# Mutating a nanobody against ribosome-binding factor A

Target, bacterial ribosome-binding factor A: MAARPMHANPDLAGIWEKPRRRPARVADTIKTEIALLLLRKIKDPRLTQVTITNVSVTDDLAMARVFYSVYEDAAAEEAGQGLLKATGFIRSHLAHVLSMRHVPKLLFLYDESLRRQADMERLFHEIEQEDGSKTD

Starting nanobody: QVQLQESGGGLVQPGGSLRLSCAASGFTDNDYAMRWYRQAPGEEREFVAFINSIGDITNYADSVKGRFTISRDNGKNTLYLQMNSLKPEDTAVYFCVAILLLAGPSWGQGTQVTVSS

A model of the two together, with the target as the first chain:
């Protein structure tokens, strides 16, 4: 319930020593190890364009949000399907590397920020393509 | 600091062969995958072939399967594309691309392949 002992030691937990960022360290390792699998071991052709852009892990280490991008937007859905199919293989590898009893569940999320950046660059290019320095 | 330089393009008759090379420099190790892309005039850039960092996993676009072979020599940091049974439809600028562990892709400048009688 909400009255749970969050009040027991709120000041002590926050003052003396900030918790080590165990979720952050786990996230960094997950990012690197998935990237290595993509470079070395993954056979699924849907994953040849995948770049892992960011990983975040929940504080209880139960879930890892794994953000990815692809070079060609048209490949984004196929890449997502490929990552979903590869989840067991990836989690098995992570279990070995992380020395954890419970490997986080993996949630693959397409990184929309890179898509939006590419769209803005394409729009700027279209605006600049002409001799349109003339105004009406 | 990674640099890629393609070579081996040129003019060839239909049915002929070419071998493209892509020399890679500025890497600290061999942990990079590589791709070939191509772009014909007025068209969008198109995937051609992929090879993983070890060199034992490859993938090809359907339009080139059976005719093109990607390979790499990690001792020389060089990527190859052997192109056989060339068709006029293969006319394009061909680019090599390196996929790095923790950075975005690096592109070469391209080499022109023209298949014409």
């Amino acid at each position: 319930m909400a009255a749970r002992p969050m009040h027991a030691n709120p000041d002590l937990a926050g003052i003396w020593e900030k918790p080590r960022r165990r979720p952050a360290r786990v996230a960094d390792t997950i990012k690197t190890e998935i990237a290595l699998l993509l470079l070395r071991k993954i056979k699924d052709p849907r994953l040849t364009q995948v770049t892992i852009t960011n990983v975040s892990v929940t504080d209880d280490l139960a879930m890892a949000r794994v953000f990815y991008s692809v070079y060609e937007d048209a490949a984004a859905e196929e890449a997502g399907q490929g990552l979903l199919k590869a989840t067991g293989f990836i989690r098995s590898h992570l279990a070995h590397v992380l020395s954890m009893r419970h490997v986080p569940k993996l949630l693959f999320l397409y990184d929309e920020s890179l898509r939006r950046q590419a769209d803005m660059e394409r729009l700027f290019h279209e605006i600049e393509q002409e001799d349109g320095s003339k105004t009406d | 600091q990674v640099q890629l330089q393609e070579s081996g393009g040129g003019l060839v008759q239909p049915g002929g062969s070419l071998r493209l090379s892509c020399a890679a420099s500025g890497f600290t190790d061999n942990d990079y995958a590589m791709r070939w892309y191509r772009q014909a005039p007025g068209e969008e850039r198109e995937f051609v072939a992929f090879i993983n960092s070890i060199g034992d996993i490859t993938n090809y676009a359907d339009s080139v399967k059976g005719r093109f072979t990607i390979s790499r020599d990690n001792g020389k940091n060089t990527l190859y594309l052997q192109m056989n049974s060339l068709k006029p439809e293969d006319t394009a600028v061909y680019f090599c691309v390196a996929i790095l562990l923790l950075a975005g892709p690096s592109w070469g400048q391209g080499t022109q392949v023209t298949v014409s009688s």

Residues are numbered sequentially along each chain, not by an antibody scheme. All structures and effects on binding were computed rather than measured.

The site spanned a target helix and nearby loops. On the helix, nanobody I99 and L101 in CDR3 covered a hydrophobic patch around target L39, while D31 in CDR1 formed a salt bridge with target R40. In CDR2, N52 and S53 hydrogen-bonded to the target backbone, and F50, I57 and N59 lay along the target loop from K41 to T48. Framework residues Y37, R45 and W107 met target Y71.

## Round 1: D31N/Y32F/N52D/L101F

D31N/Y32F/N52D/L101F was predicted to bind far worse than the start. No reliable pose emerged. The mutations removed the charge paired with target R40, put a carboxylate near its backbone and enlarged a side chain facing the helix, but their effects could not be separated.

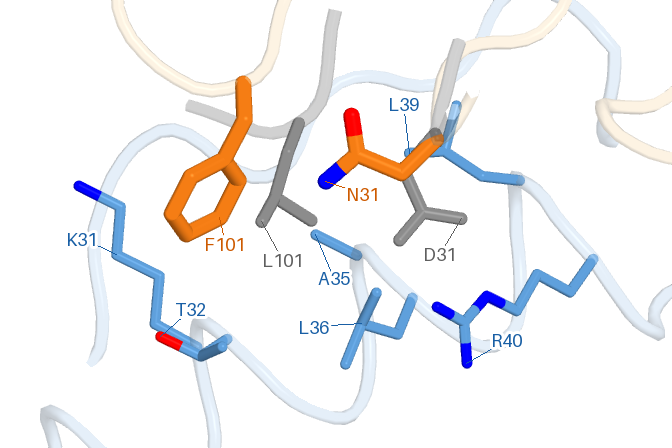
L101F and D31N overlaid on the earlier pose near target L36, L39 and R40, with old side chains gray, new ones orange and target residues blue. Only one of the repeated predictions is pictured each time, with dashes for its possible hydrogen bonds; the text goes by what most predictions agree on, which may be fewer bonds.

## Round 2: S53R/I57V

With S53R/I57V, predicted binding was far worse than at the start. Nanobody S53 had hydrogen-bonded to the backbone of target L39, and I57 had rested on target K41 and K43. Arginine may have been too large and positive here, though the paired mutations and an uncertain pose left the cause open.

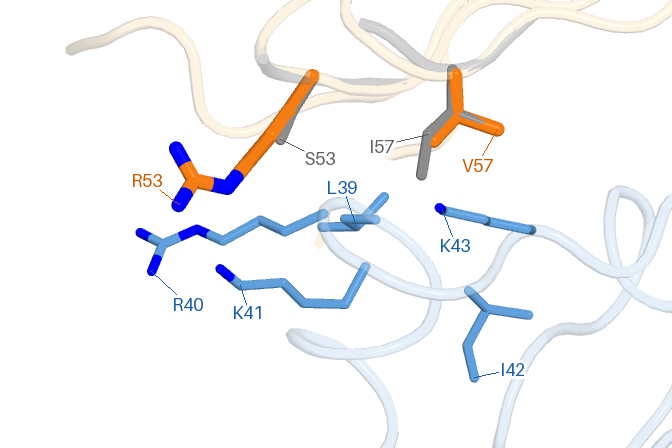
S53R and I57V overlaid on the earlier pose beside target L39 to K43.

## Round 3: F50N

F50N was predicted to bind worse than the starting design. Both side chains lay against target T48, so the contact survived, but a small polar amide probably covered the threonine less effectively than a ring.

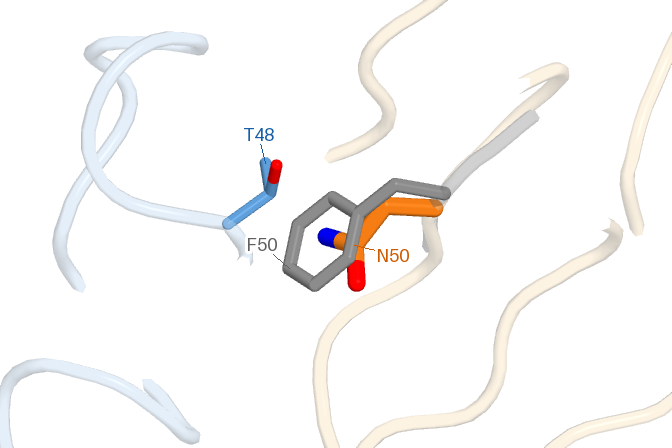
F50N beside target T48.

## Round 4: I54L/I57F

I54L/I57F was predicted to bind better and became the best design so far. Nanobody L54 kept the contact with target R40. F57 gave up target K41 but spread across K43, D44, P45 and T48, while nanobody D56 gained a salt bridge with target K43. A broad ring plausibly suited this loop, although neither mutation was tested alone.

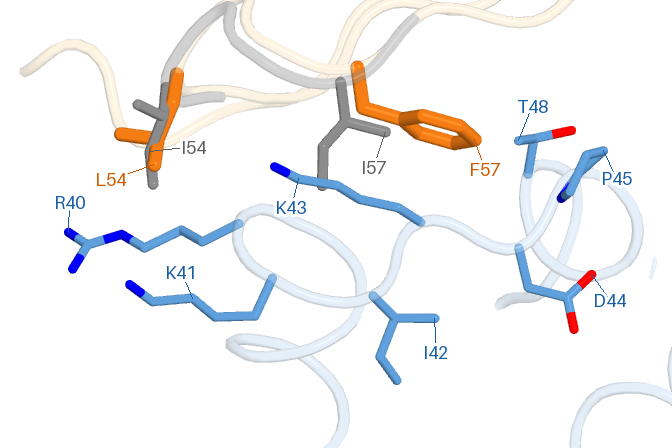
I57F and I54L with target R40 to P45 and T48.

## Round 5: A33L

Adding A33L made predicted binding far worse. Alanine had only grazed target L39, whereas leucine pressed against it. Meanwhile, target R40 lost its backbone hydrogen bond from nanobody N52 and its contact with nanobody L54, suggesting that the added bulk displaced CDR2.

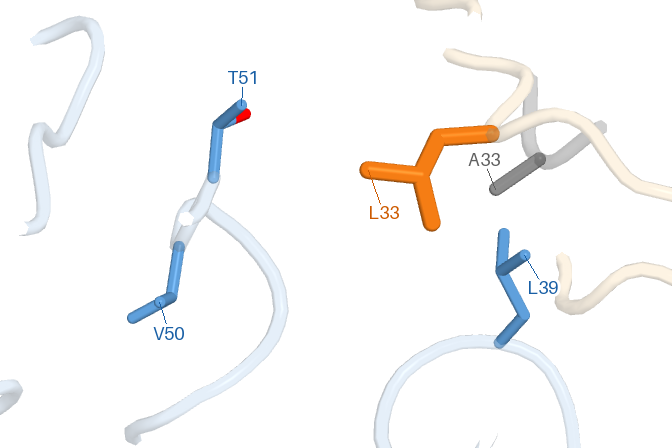
A33L near target L39, V50 and T51, with the old nanobody overlaid on the new pose.

## Round 6: L101V

L101V was predicted to bind better and was carried forward. Valine retained target L36 and L39 and exchanged A35 for T32, although nanobody L54 lost contact with target R40. The shorter, branched side chain may have fitted the helix more comfortably.

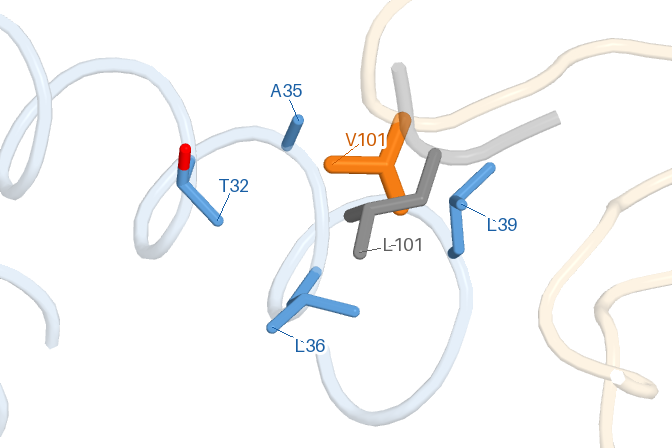
L101V against target T32, A35, L36 and L39.

## Round 7: L100S/L102N

L100S/L102N left predicted binding about the same and was not kept. Serine at 100 brushed target L39 as leucine had, and asparagine at 102 lost only a marginal contact with target T32. Neither leucine appeared to contribute much.

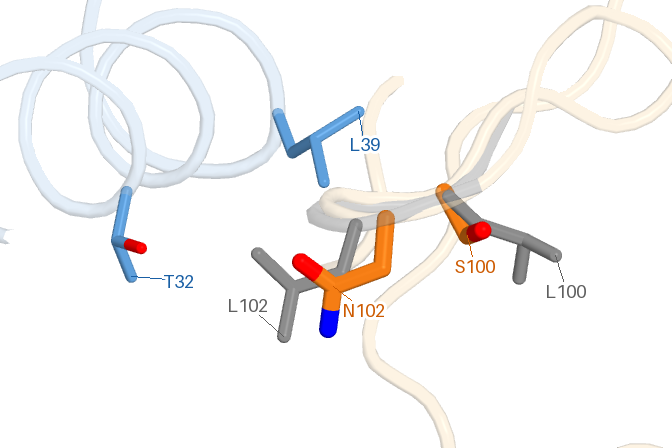
L100S and L102N near target T32 and L39.

## Round 8: F57G

The F57G variant was predicted to bind far worse than the best design so far. Glycine merely skimmed target I42 and K43, leaving the ring's broad contact unreplaced, and nanobody Y37 lost a hydrogen bond to target Q49. New packing of nanobody N52 and L54 against target R40 evidently did not compensate.

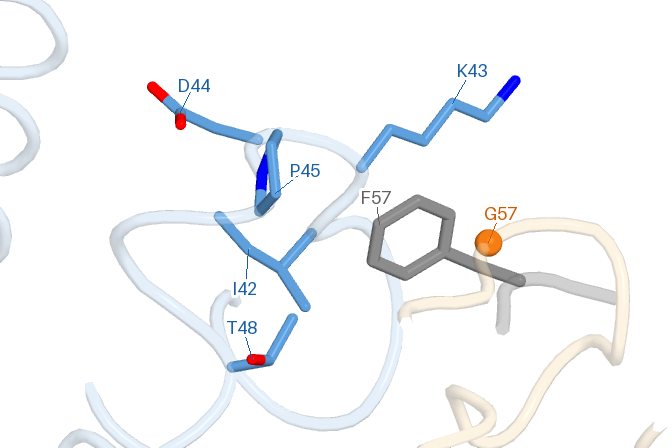
F57G beside target I42 to P45 and T48.

## Round 9: N59S/L100S

Predicted binding hardly changed with N59S/L100S, and the pair was set aside. Nanobody S59 still met target P45, and S100 remained marginal. Target T48 lost its hydrogen bond and packing with position 59, along with its contact with nanobody F57, so these interactions seemed dispensable.

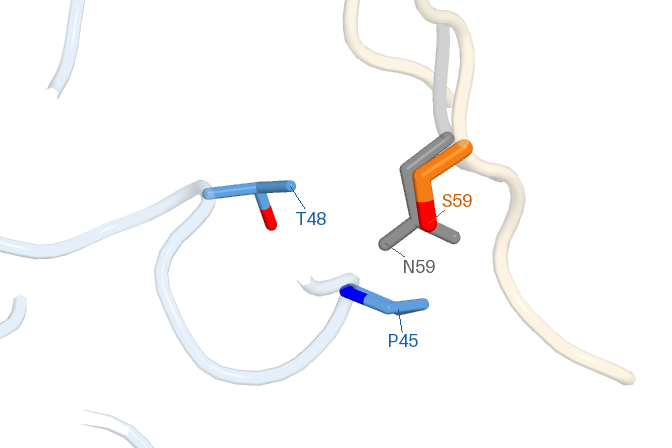
N59S with target P45 and T48.

## Round 10: D31Y

D31Y was predicted to bind worse. Tyrosine lay against target L36 and R40 but could not form the salt bridge. Elsewhere, nanobody L54 regained target R40, and N59 lost its hydrogen bond to target T48. Charge pairing at position 31 was probably worth more than added surface.

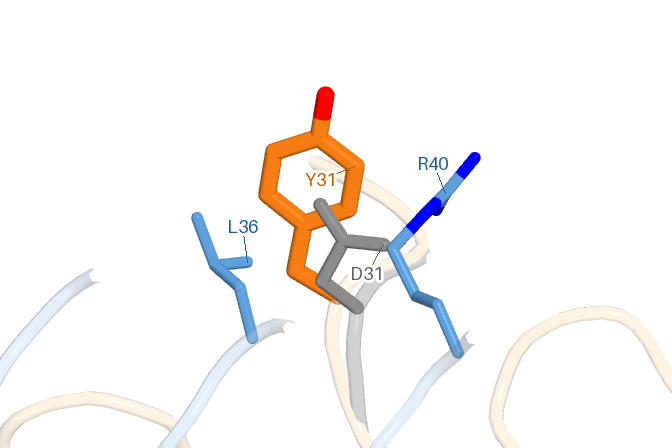
D31Y beside target L36 and R40.

## Round 11: F57I/L100S

For F57I/L100S, the prediction was far worse binding. Isoleucine retreated to target K41 and K43, and nanobody D56 lost its salt bridge, while position 100 still only brushed target L39. Although F57I was not isolated, the result agreed with the cost of removing the ring in round 8.

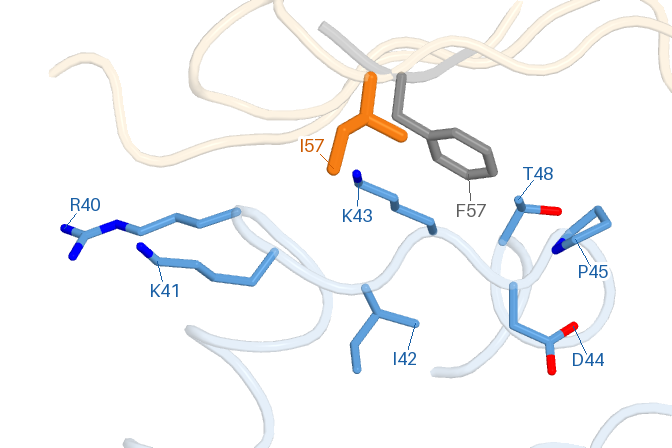
F57I with target R40 to P45 and T48.

## Round 12: F57L/V101L

F57L/V101L was predicted to bind far worse. It removed the ring from the target loop and reversed the favorable valine mutation at the helix. Both may have mattered, but no dependable pose was available to show new contacts.

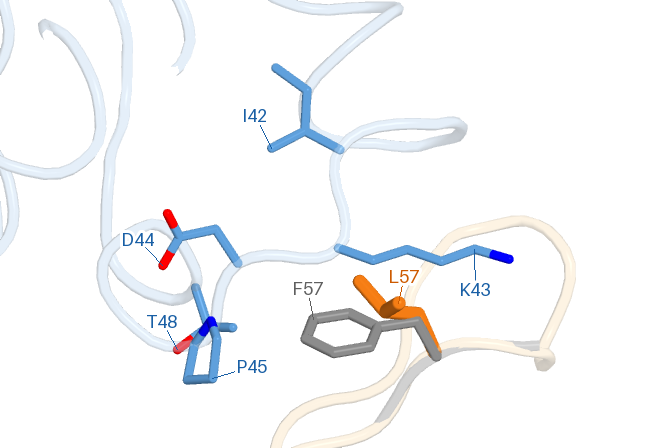
F57L overlaid on the earlier pose near target I42 to P45 and T48.

## Round 13: N59S/L100S/L102N/P105L

N59S/L100S/L102N/P105L was predicted to bind better and became the best design so far. Nanobody L105 lightly touched target T51, where proline had made no steady contact, and nanobody Y37 gained packing against target Q49. The other contacts changed as in rounds 7 and 9. P105L was the only new mutation, but it was never tested alone, and these small changes did not clearly explain the gain.

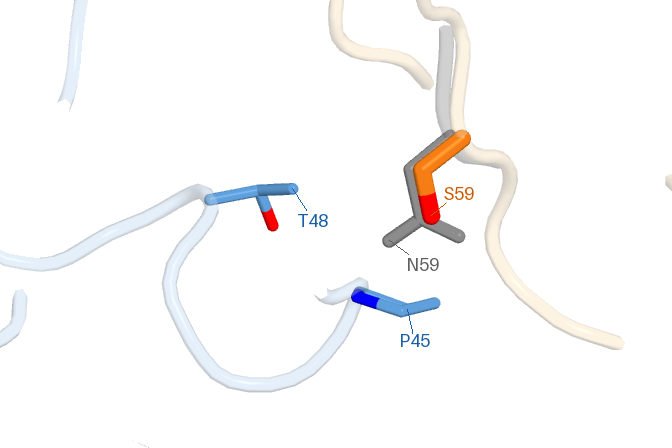
N59S beside target P45 and T48.

## Round 14: F50W/N52L/D56Y/N102R

Against that design, F50W/N52L/D56Y/N102R was predicted to bind far worse. It could not be placed reliably. The mutations removed the side chains bonded to the target's R40 backbone and K43 charge, enlarged the ring at target T48 and added a positive charge, so no single cause could be assigned.

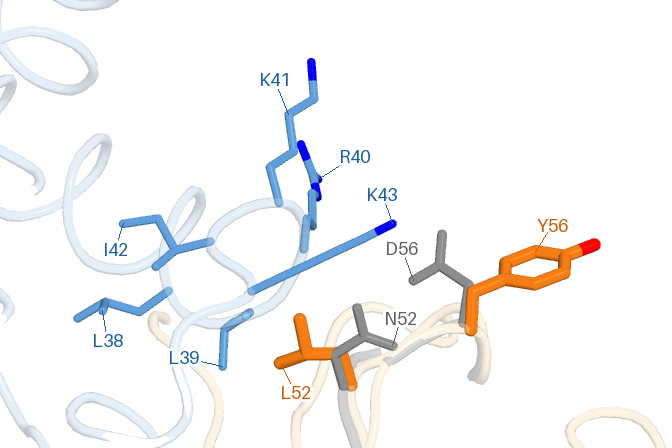
D56Y and N52L overlaid on the earlier pose beside target L38 to K43.

## Round 15: A33N/L105R

A33N/L105R gave far worse predicted binding. Nanobody N33 stayed against target L39, and N33 and R105 gained hydrogen bonds to the target backbone at L38 and Q49, respectively. However, framework Y37 and F47 lost their contacts with target Q49. The new bonds may have come at the expense of the overall fit.

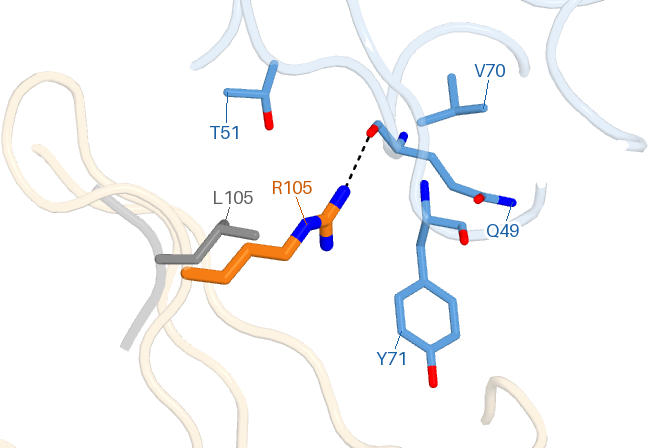
L105R near target Q49, T51, V70 and Y71.

## Round 16: N52E

N52E was predicted to bind far worse. Asparagine had hydrogen-bonded to the backbone of target R40. The variant's pose was unresolved, but glutamate is longer, charged and unable to donate a hydrogen bond, any of which could have spoiled that contact.

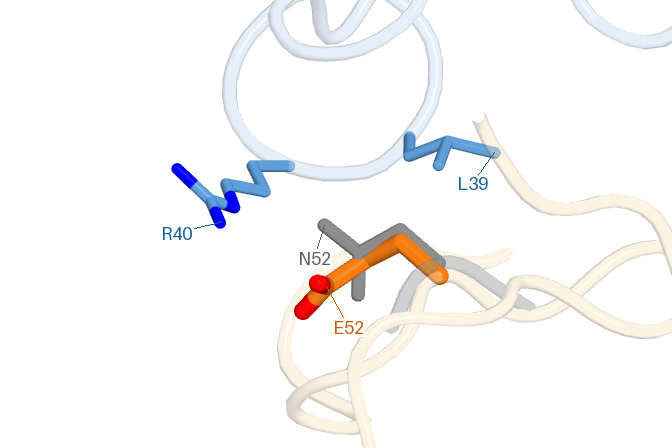
N52E overlaid on the earlier pose near target L39 and R40.

## Round 17: F57I/S59N/V101L/A103G

With F57I/S59N/V101L/A103G, the nanobody was predicted to bind far worse. Its N59 regained the hydrogen bond to target T48, L101 touched more of the helix, and position 103 stayed marginal. Yet I57 left target D44 and P45, nanobody D56 lost its salt bridge, and nanobody A33 no longer packed against target L39. The pattern resembled round 11, though the mutations were not separated.

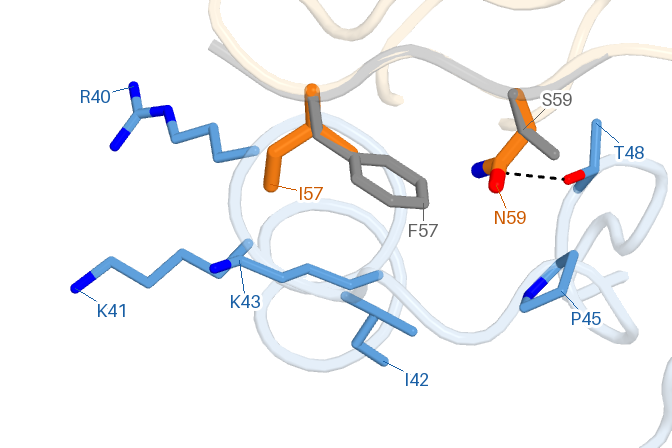
F57I and S59N near target K41, K43, P45 and T48, with the old nanobody overlaid on the new pose.

## The final design: I54L/I57F/N59S/L100S/L101V/L102N/P105L

The best design overall came from round 13 and included the mutations of rounds 4 and 6. It was predicted to bind far better than the start, with a confidently modelled interface.

Final nanobody: QVQLQESGGGLVQPGGSLRLSCAASGFTDNDYAMRWYRQAPGEEREFVAFINSLGDFTSYADSVKGRFTISRDNGKNTLYLQMNSLKPEDTAVYFCVAISVNAGLSWGQGTQVTVSS

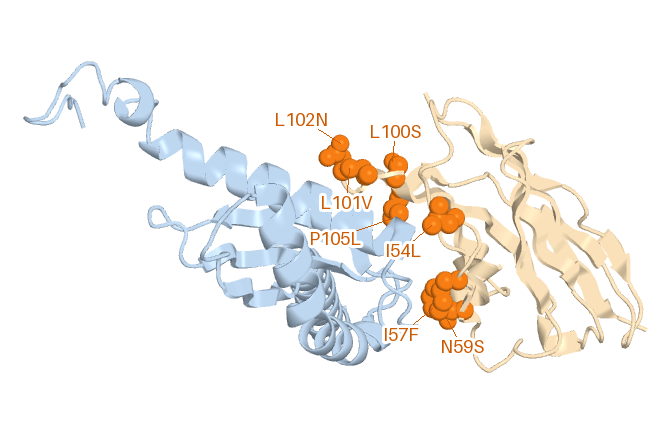
The final complex, with the target pale blue, the nanobody pale orange and side chains that differ from the start as orange spheres.

## What this target wants from a binder

Along the target's K43 to P45 loop, the predictions favored phenylalanine at nanobody position 57, with D56 paired to target K43. At the helix, they favored a compact valine at 101, a small alanine at 33 and an aspartate at 31 facing target R40. The best designs also retained the hydrogen bonds from nanobody N52 and S53 to the target backbone, the F50 ring against target T48, and framework contacts with target Q49 and Y71.

Nanobody positions 59, 100 and 102 tolerated small polar side chains. The predictions argued against bulk at 33, glutamate at 52, and giving up the charge at 31 or the rings at 50 and 57. Extra contacts were no guarantee of better predicted binding when established ones were lost.